# Nanobody replacements against a plasmid stabilization system protein

The target was a plasmid stabilization system protein from Hyphomicrobiales.

Target sequence: MPYRVLFAEDAERDIEDLYRFIAGRDGTETAERILKEIETACADLEEFPARGNIPKELESIGLAEYRELHHKPWRMIYRIMGTDVVVYCVVDGRRDMQTFLERRLIR

Starting nanobody, numbered sequentially along the chain: QLQLVESGGGLVQAGGSMRLSCAASGFTFSLEMGWHRQAPGKQRELVAKIYNGRTYYDDSVKGRFTISRDNTKNTVYLQMNSLKVEDTAVYYCAAIRYRYGGESEYWGQGTQVTVSS

The predicted pose of the binder on its target:
């Protein structure tokens, strides 16, 4: 039985923000296409949940339970939780990822 | 916020074909979309669903119906071939967003499909 890929509230907000940003800059059709590409990349985790690498920013502080996928320039940070794969972040990887991930995932 | 609008229903002769459309407006990320139908005096039943290219069909429609999704128009289609009188029903578009900690369910108004012999 394949894993189920779910999006946490913060990741859902990330994706909504991404949609609005791209739609405002490049139009709604482009925004829908890019979001579909991200969704498709995440859906692969239903069969191969461990294929993502451990983000260097989180490994360096001992948080090895998180993994990531890339869809340039976006990074999708997720965690395997039983038979669920939960995506916690969808963010532009060109930002200060260390500070962002510490603030988002360490509370 | 998310709205589903069906179209394409009507009257068709047995053995014929019909294509239903369901247009989604609003935020459509991570939606499982599909079709249910309800014949008079019967409970609503799942017909077909699609999520990230994966499809499911009820045994009664396998080989005759095809579900597809056009992401550029946020529209899901149900191509119904080799229609039978027992396919007569109101067909509802439905969508489910699976979230960590819950799910949201959305329904269209329904479109009548009538198959005459």

All structures and effects on binding were a prediction model's estimates, presumably reasonable but never measured.

## Step 1: F29->T and Y100->V

With F29->T and Y100->V, the binder was predicted to bind more loosely than the starting design, which remained the current lead. In CDR1, F29 had rested against target F7, I15, L35, I38 and E39. In CDR3, Y100 had covered target L6, M81 and V86. Smaller side chains may have underfilled these largely hydrophobic patches, but the variant had no reliable pose.

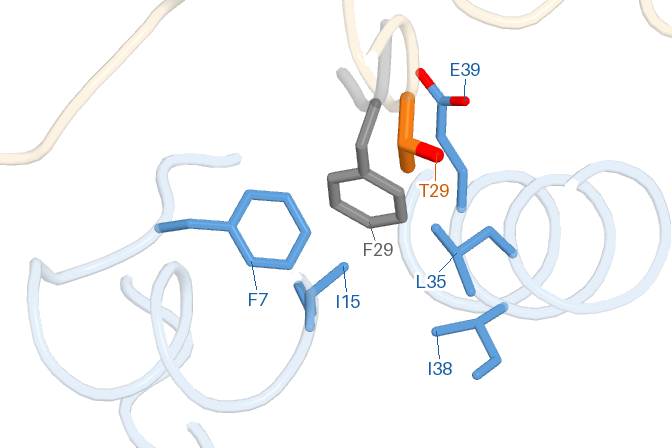
F29->T overlaid on the earlier pose, with the old side chain gray, the new one orange and target F7, I15, L35, I38 and E39 blue. Throughout, dashed lines are the polar contacts of just the one model drawn; the text goes by what most predictions agree on, which may be fewer bonds.

## Step 2: S30->L and N52->R

Modeling suggested that the binder roughly retained its affinity upon S30->L and N52->R. L30 kept serine's contact with target F7 and backbone hydrogen bond to E39, while also reaching V5 and A43. R52 stayed against target A43 and added a salt bridge to E46. The extra contacts brought no evident benefit, and neither replacement was kept.

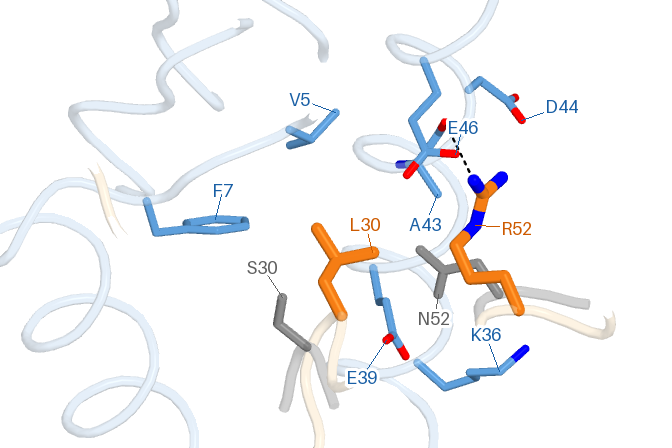
S30->L and N52->R near target V5, F7, E39, A43 and E46.

## Step 3: F29->Y and R99->Q

The F29->Y, R99->Q variant was judged about equal to the current lead in predicted binding. The pose shifted: Y29 left target I15, L35 and I38 and hydrogen-bonded to E46, while binder F27 picked up target F7 and E39. Q99 still touched target E12 but lacked arginine's salt bridge. Gains may have offset losses, and the lead stood.

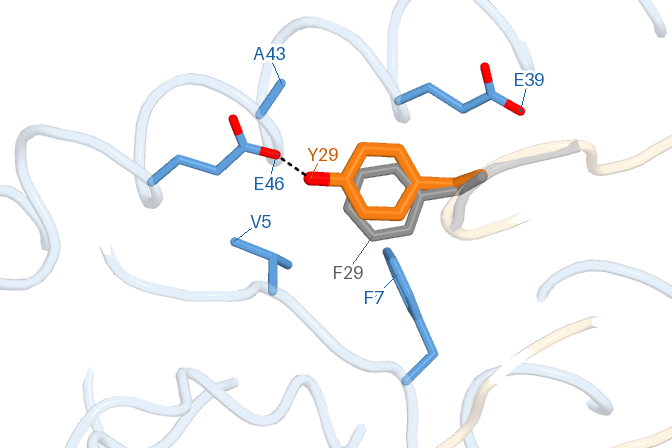
F29->Y near target V5, F7, E39, A43 and E46, with the old binder overlaid on the new pose.

## Step 4: R99->G and Y100->I

R99->G with Y100->I produced looser predicted binding than the current lead and was dropped. The variant could not be placed reliably. Glycine could not preserve the salt bridge to target E12, and isoleucine may have covered target L6, M81 and V86 less well than a ring.

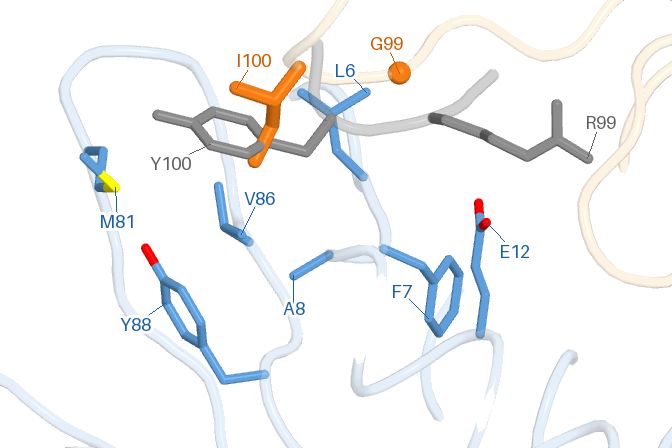
R99->G and Y100->I near target L6, F7, E12, M81 and V86.

## Step 5: F29->L and R99->N

For F29->L and R99->N, the model indicated impaired binding, so the lead was unchanged. No dependable pose emerged. Leucine, although hydrophobic, may have fitted less well against target F7, I15 and L35, and neutral asparagine offered no charge to pair with target E12.

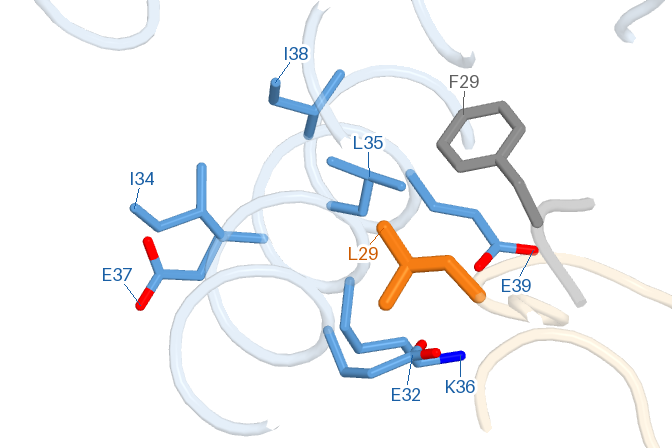
F29->L overlaid on the earlier pose, near target L35, K36, I38 and E39.

## Step 6: F27->N and F29->I

In predicted binding, F27->N with F29->I was neither a gain nor a loss, and was not adopted. F27 had lain against target I15 and E16, adjoining the patch under binder F29. The variant's pose was uncertain, and the old contacts did not explain why losing both rings was tolerated.

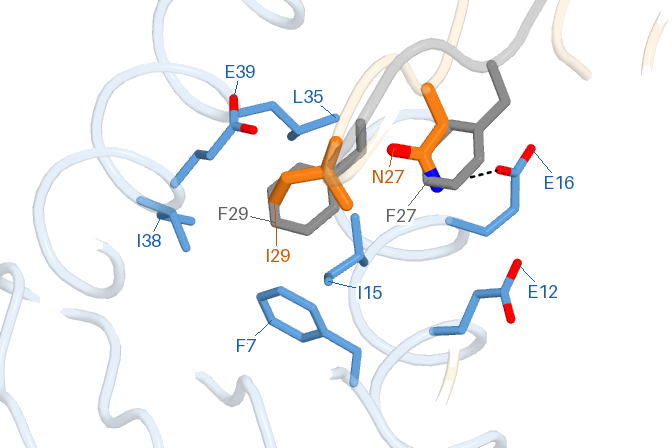
F27->N and F29->I near target F7, I15, E16, L35 and E39.

## Step 7: G26->E and Y98->T

Once G26->E and Y98->T were introduced, the binder was predicted to bind far more tightly, and it became the current lead. Binder position 26 made no steady target contact before or after. Y98 had only grazed target R4, L6 and F7, whereas T98 settled against L6.

The pose shifted, bringing binder F27 onto target Y19. Binder S30 exchanged its backbone hydrogen bond to target E39 for a hydrogen bond to E12, and binder F29 lost target I38. Framework R69 no longer sat near the like-charged target K36. This rearrangement plausibly underlay the gain, though neither replacement could be credited alone.

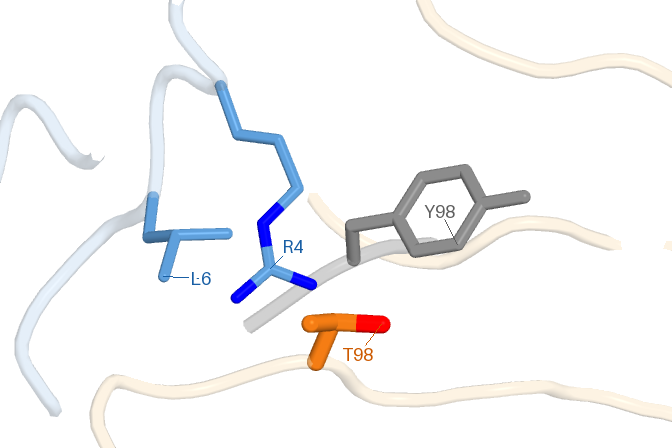
Y98->T near target R4 and L6.

## Step 8: T98->Y and G101->Y

Modeling suggested that the binder gained affinity upon T98->Y and G101->Y, and this variant, still carrying E26, became the current lead. The restored Y98 leaned on target R4 instead of L6, while Y101, like the glycine, had no steady contact. Elsewhere, binder F27 reached target L35, and CDR2 residues Y51 and N52 hydrogen-bonded to the backbone of target V5. The benefit may have been indirect, perhaps through a less flexible CDR3.

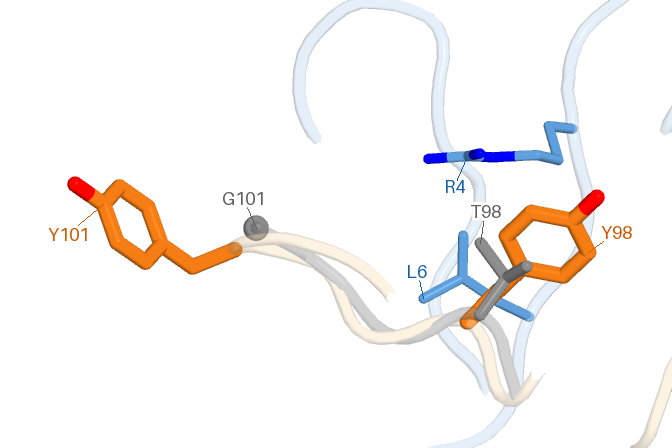
T98->Y and G101->Y with target R4 and L6.

## Step 9: F29->H and R97->N

Against the current lead, the predicted binding of the F29->H, R97->N variant was judged far worse, and it was discarded. It had no trustworthy pose. Histidine's polar ring probably suited target F7, I15 and L35 poorly, and asparagine could not maintain the salt bridge from CDR3 residue R97 to target E12.

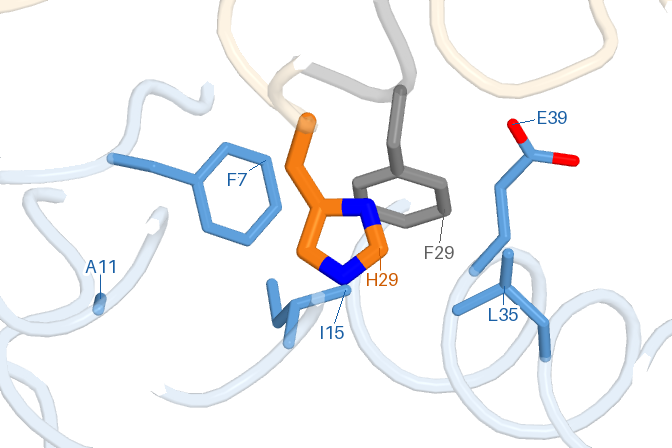
F29->H overlaid on the earlier pose, near target F7, I15, L35 and E39.

## Step 10: F27->Y and R99->K

F27->Y and R99->K produced much looser computed binding and were not kept. F27 had nestled among target I15, E16, Y19 and L35, where an added hydroxyl might not fit. R99 had paired with target E12, touched E9 and hydrogen-bonded to the F7 backbone, an arrangement lysine might not reproduce despite its charge. No reliable pose was available to check either idea.

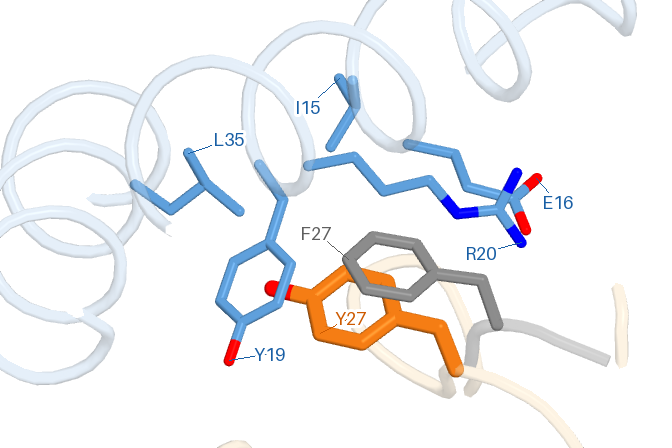
F27->Y near target I15, E16, Y19, R20 and L35.

## Step 11: E26->G and S30->G

The model reported severely impaired binding for E26->G with S30->G, leaving the lead in place. The pose was unresolved. Glycine removed the S30 side chain, which had sat against target F7 and E12 and probably supplied the hydrogen bond to E12. E26 had no steady contact to lose, but two glycines may have slackened CDR1.

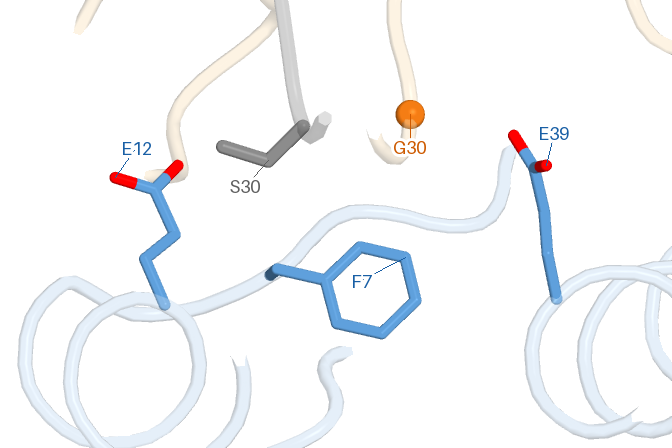
S30->G near target F7, E12 and E39.

## Step 12: E26->G and E32->D

In predicted binding, the binder replacements E26->G and E32->D were a large setback, and both were dropped. Neither CDR1 glutamate had steadily touched the target, and the variant lacked a credible pose, so contacts did not explain the loss. An effect on loop shape or overall charge was possible.

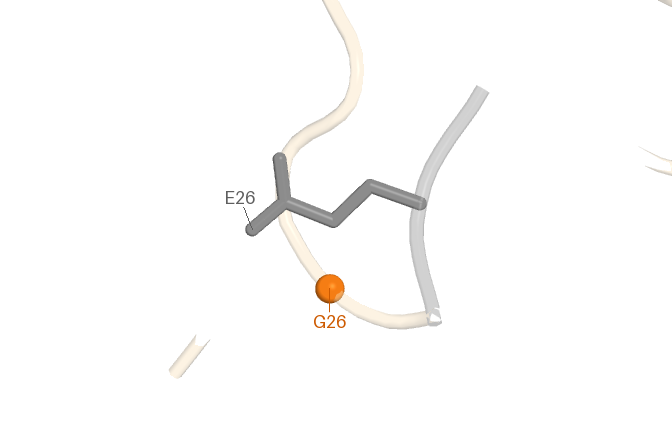
E26->G overlaid on the earlier pose, with no target residue close enough to draw.

## Step 13: S30->G and Y51->E

With S30->G and Y51->E, the binder was expected to bind far more loosely, so the lead stood. G30 lost target E12 and only brushed F7, while E51 lost tyrosine's hydrogen bond to the target V5 backbone. The hydrogen bonds from binder N52 and G53 to target V5 and E39 also disappeared, suggesting that CDR2 had loosened more broadly.

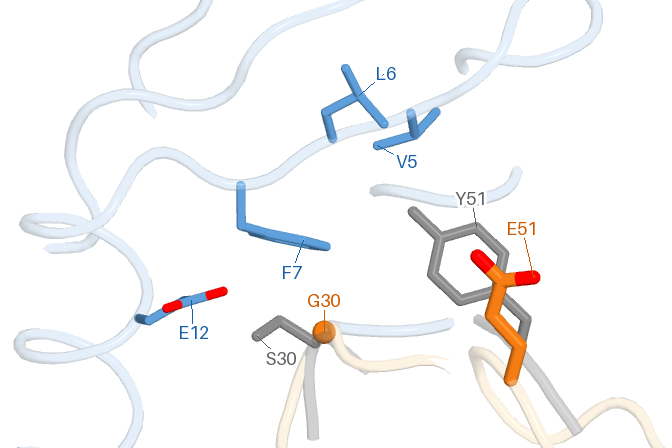
S30->G and Y51->E near target V5, L6, F7 and E12.

## Step 14: F27->I and R97->H

Modeling suggested a large loss of affinity upon F27->I and R97->H, and neither was retained. The binder's placement was uncertain. Isoleucine probably could not span target I15, Y19 and L35 as phenylalanine had, and the shorter, mostly neutral histidine was an unlikely salt-bridge partner for target E12.

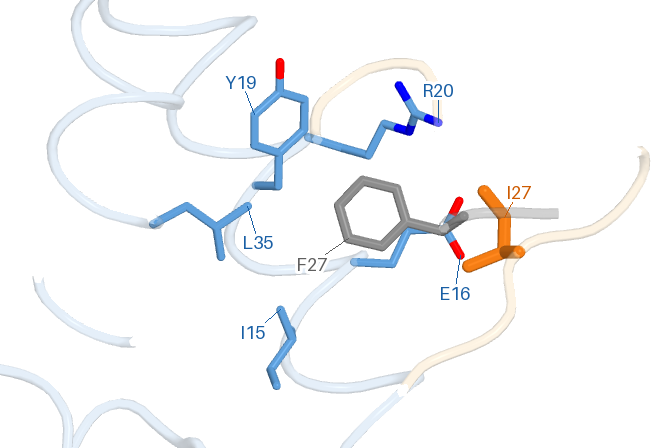
F27->I overlaid on the earlier pose, near target I15, E16, Y19 and L35.

## Step 15: F27->H and R97->N

The F27->H, R97->N variant was rated far below the current lead in modeled binding and set aside. No convincing pose was found. Histidine offered a smaller, more polar ring to target I15, Y19 and L35, while N97 gave up the charge that had paired with target E12. Either could have contributed.

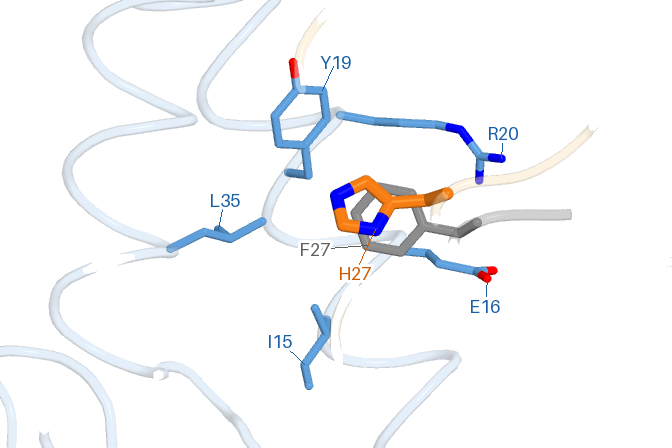
F27->H near target I15, E16, Y19, R20 and L35.

## Step 16: G53->A and Y98->N

Compared with the current lead, G53->A and Y98->N gave much weaker predicted binding and were dropped. A53 kept the backbone hydrogen bond to target E39 and added packing there. N98 touched target L6 instead of R4, and binder R99 lost its hydrogen bond to the target F7 backbone. These modest changes did not fully explain so large a loss.

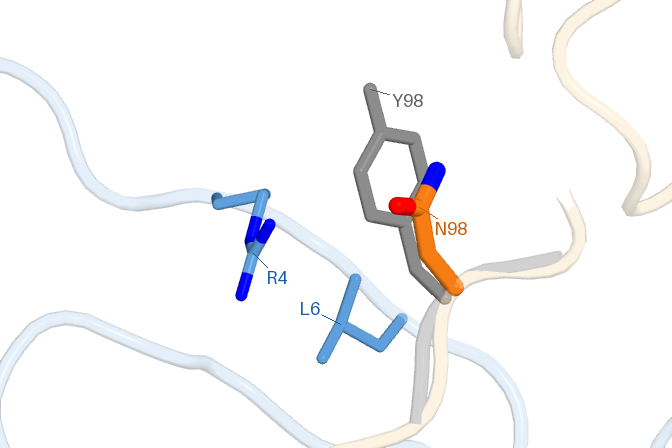
Y98->N near target R4 and L6.

## Step 17: F29->R and R99->Q

For F29->R and R99->Q, the model returned greatly impaired binding, and the lead was unchanged. The variant had no settled pose. Arginine's charge was probably unwelcome among target F7, I15 and L35, where F29 had sat, and Q99 could not form the salt bridge to target E12.

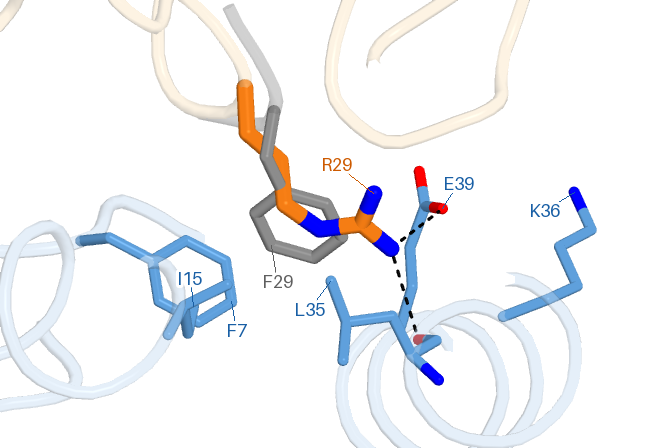
F29->R near target F7, I15, L35, K36 and E39.

## Step 18: F29->K and S30->M

In computed binding, F29->K with S30->M fell far behind the current lead and was not adopted. K29 kept target L35 and formed a salt bridge with E39, but lost F7 and I15. M30 lay against target F7, E12 and I15 without serine's hydrogen bond. Binder F27 also lost target L35, and binder N52 its bond to target V5. The new charge pair apparently could not compensate.

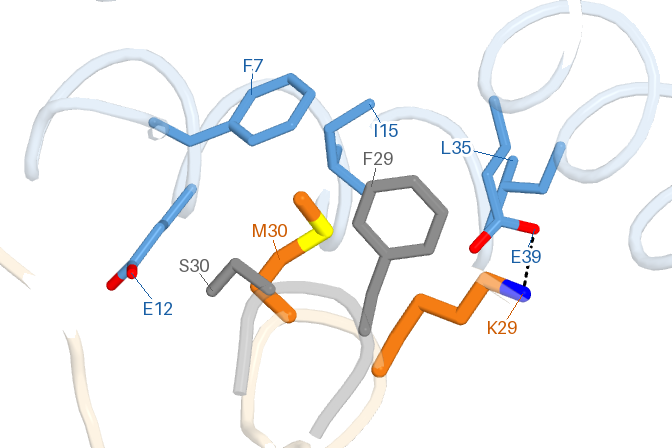
F29->K and S30->M near target F7, E12, I15, L35 and E39.

## The final design: G26->E and G101->Y

The best design came from step 8. It had a confidently modeled interface and was predicted to bind far better than the start, although neither of its two new side chains steadily touched the target.

Final sequence: QLQLVESGGGLVQAGGSMRLSCAASEFTFSLEMGWHRQAPGKQRELVAKIYNGRTYYDDSVKGRFTISRDNTKNTVYLQMNSLKVEDTAVYYCAAIRYRYYGESEYWGQGTQVTVSS

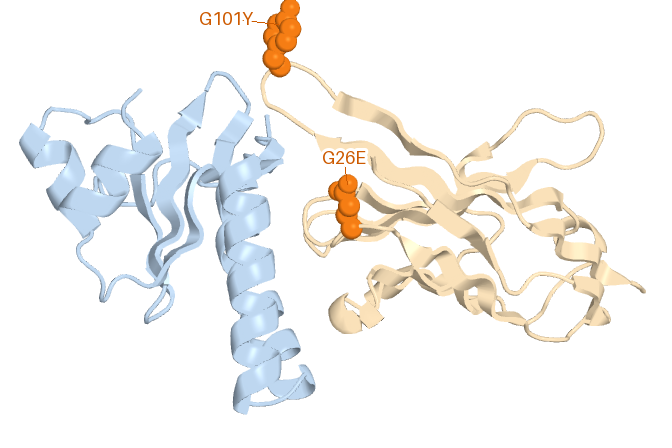
The whole final complex, with the target pale blue, the binder pale orange and the side chains from G26->E and G101->Y as orange spheres.

## What the predictions favored

Replacements always came in pairs, so preferences at single positions remained inferences. In CDR1, the predictions favored phenylalanines at 27 and 29 over the hydrophobic surface of target F7, I15, Y19 and L35, with a small hydrogen-bonding serine at 30. In CDR2, they favored Y51 and N52 bonding to the target V5 backbone, glycine at 53, and a positive R54 beside target E46. In CDR3, they favored arginines at 97 and 99 against target E12, with aromatic Y98 on target R4 and Y100 on target M81 and V86. Binder E26 and Y101 appeared worth keeping for possible indirect effects.

The starting design tolerated some changes at binder positions 27, 29, 30 and 99, but the final design tolerated none of those tried. In its pose, the predictions argued against polar or charged residues at 29, substitutes for F27, loss of either CDR3 arginine, and glycine at 26 or 30.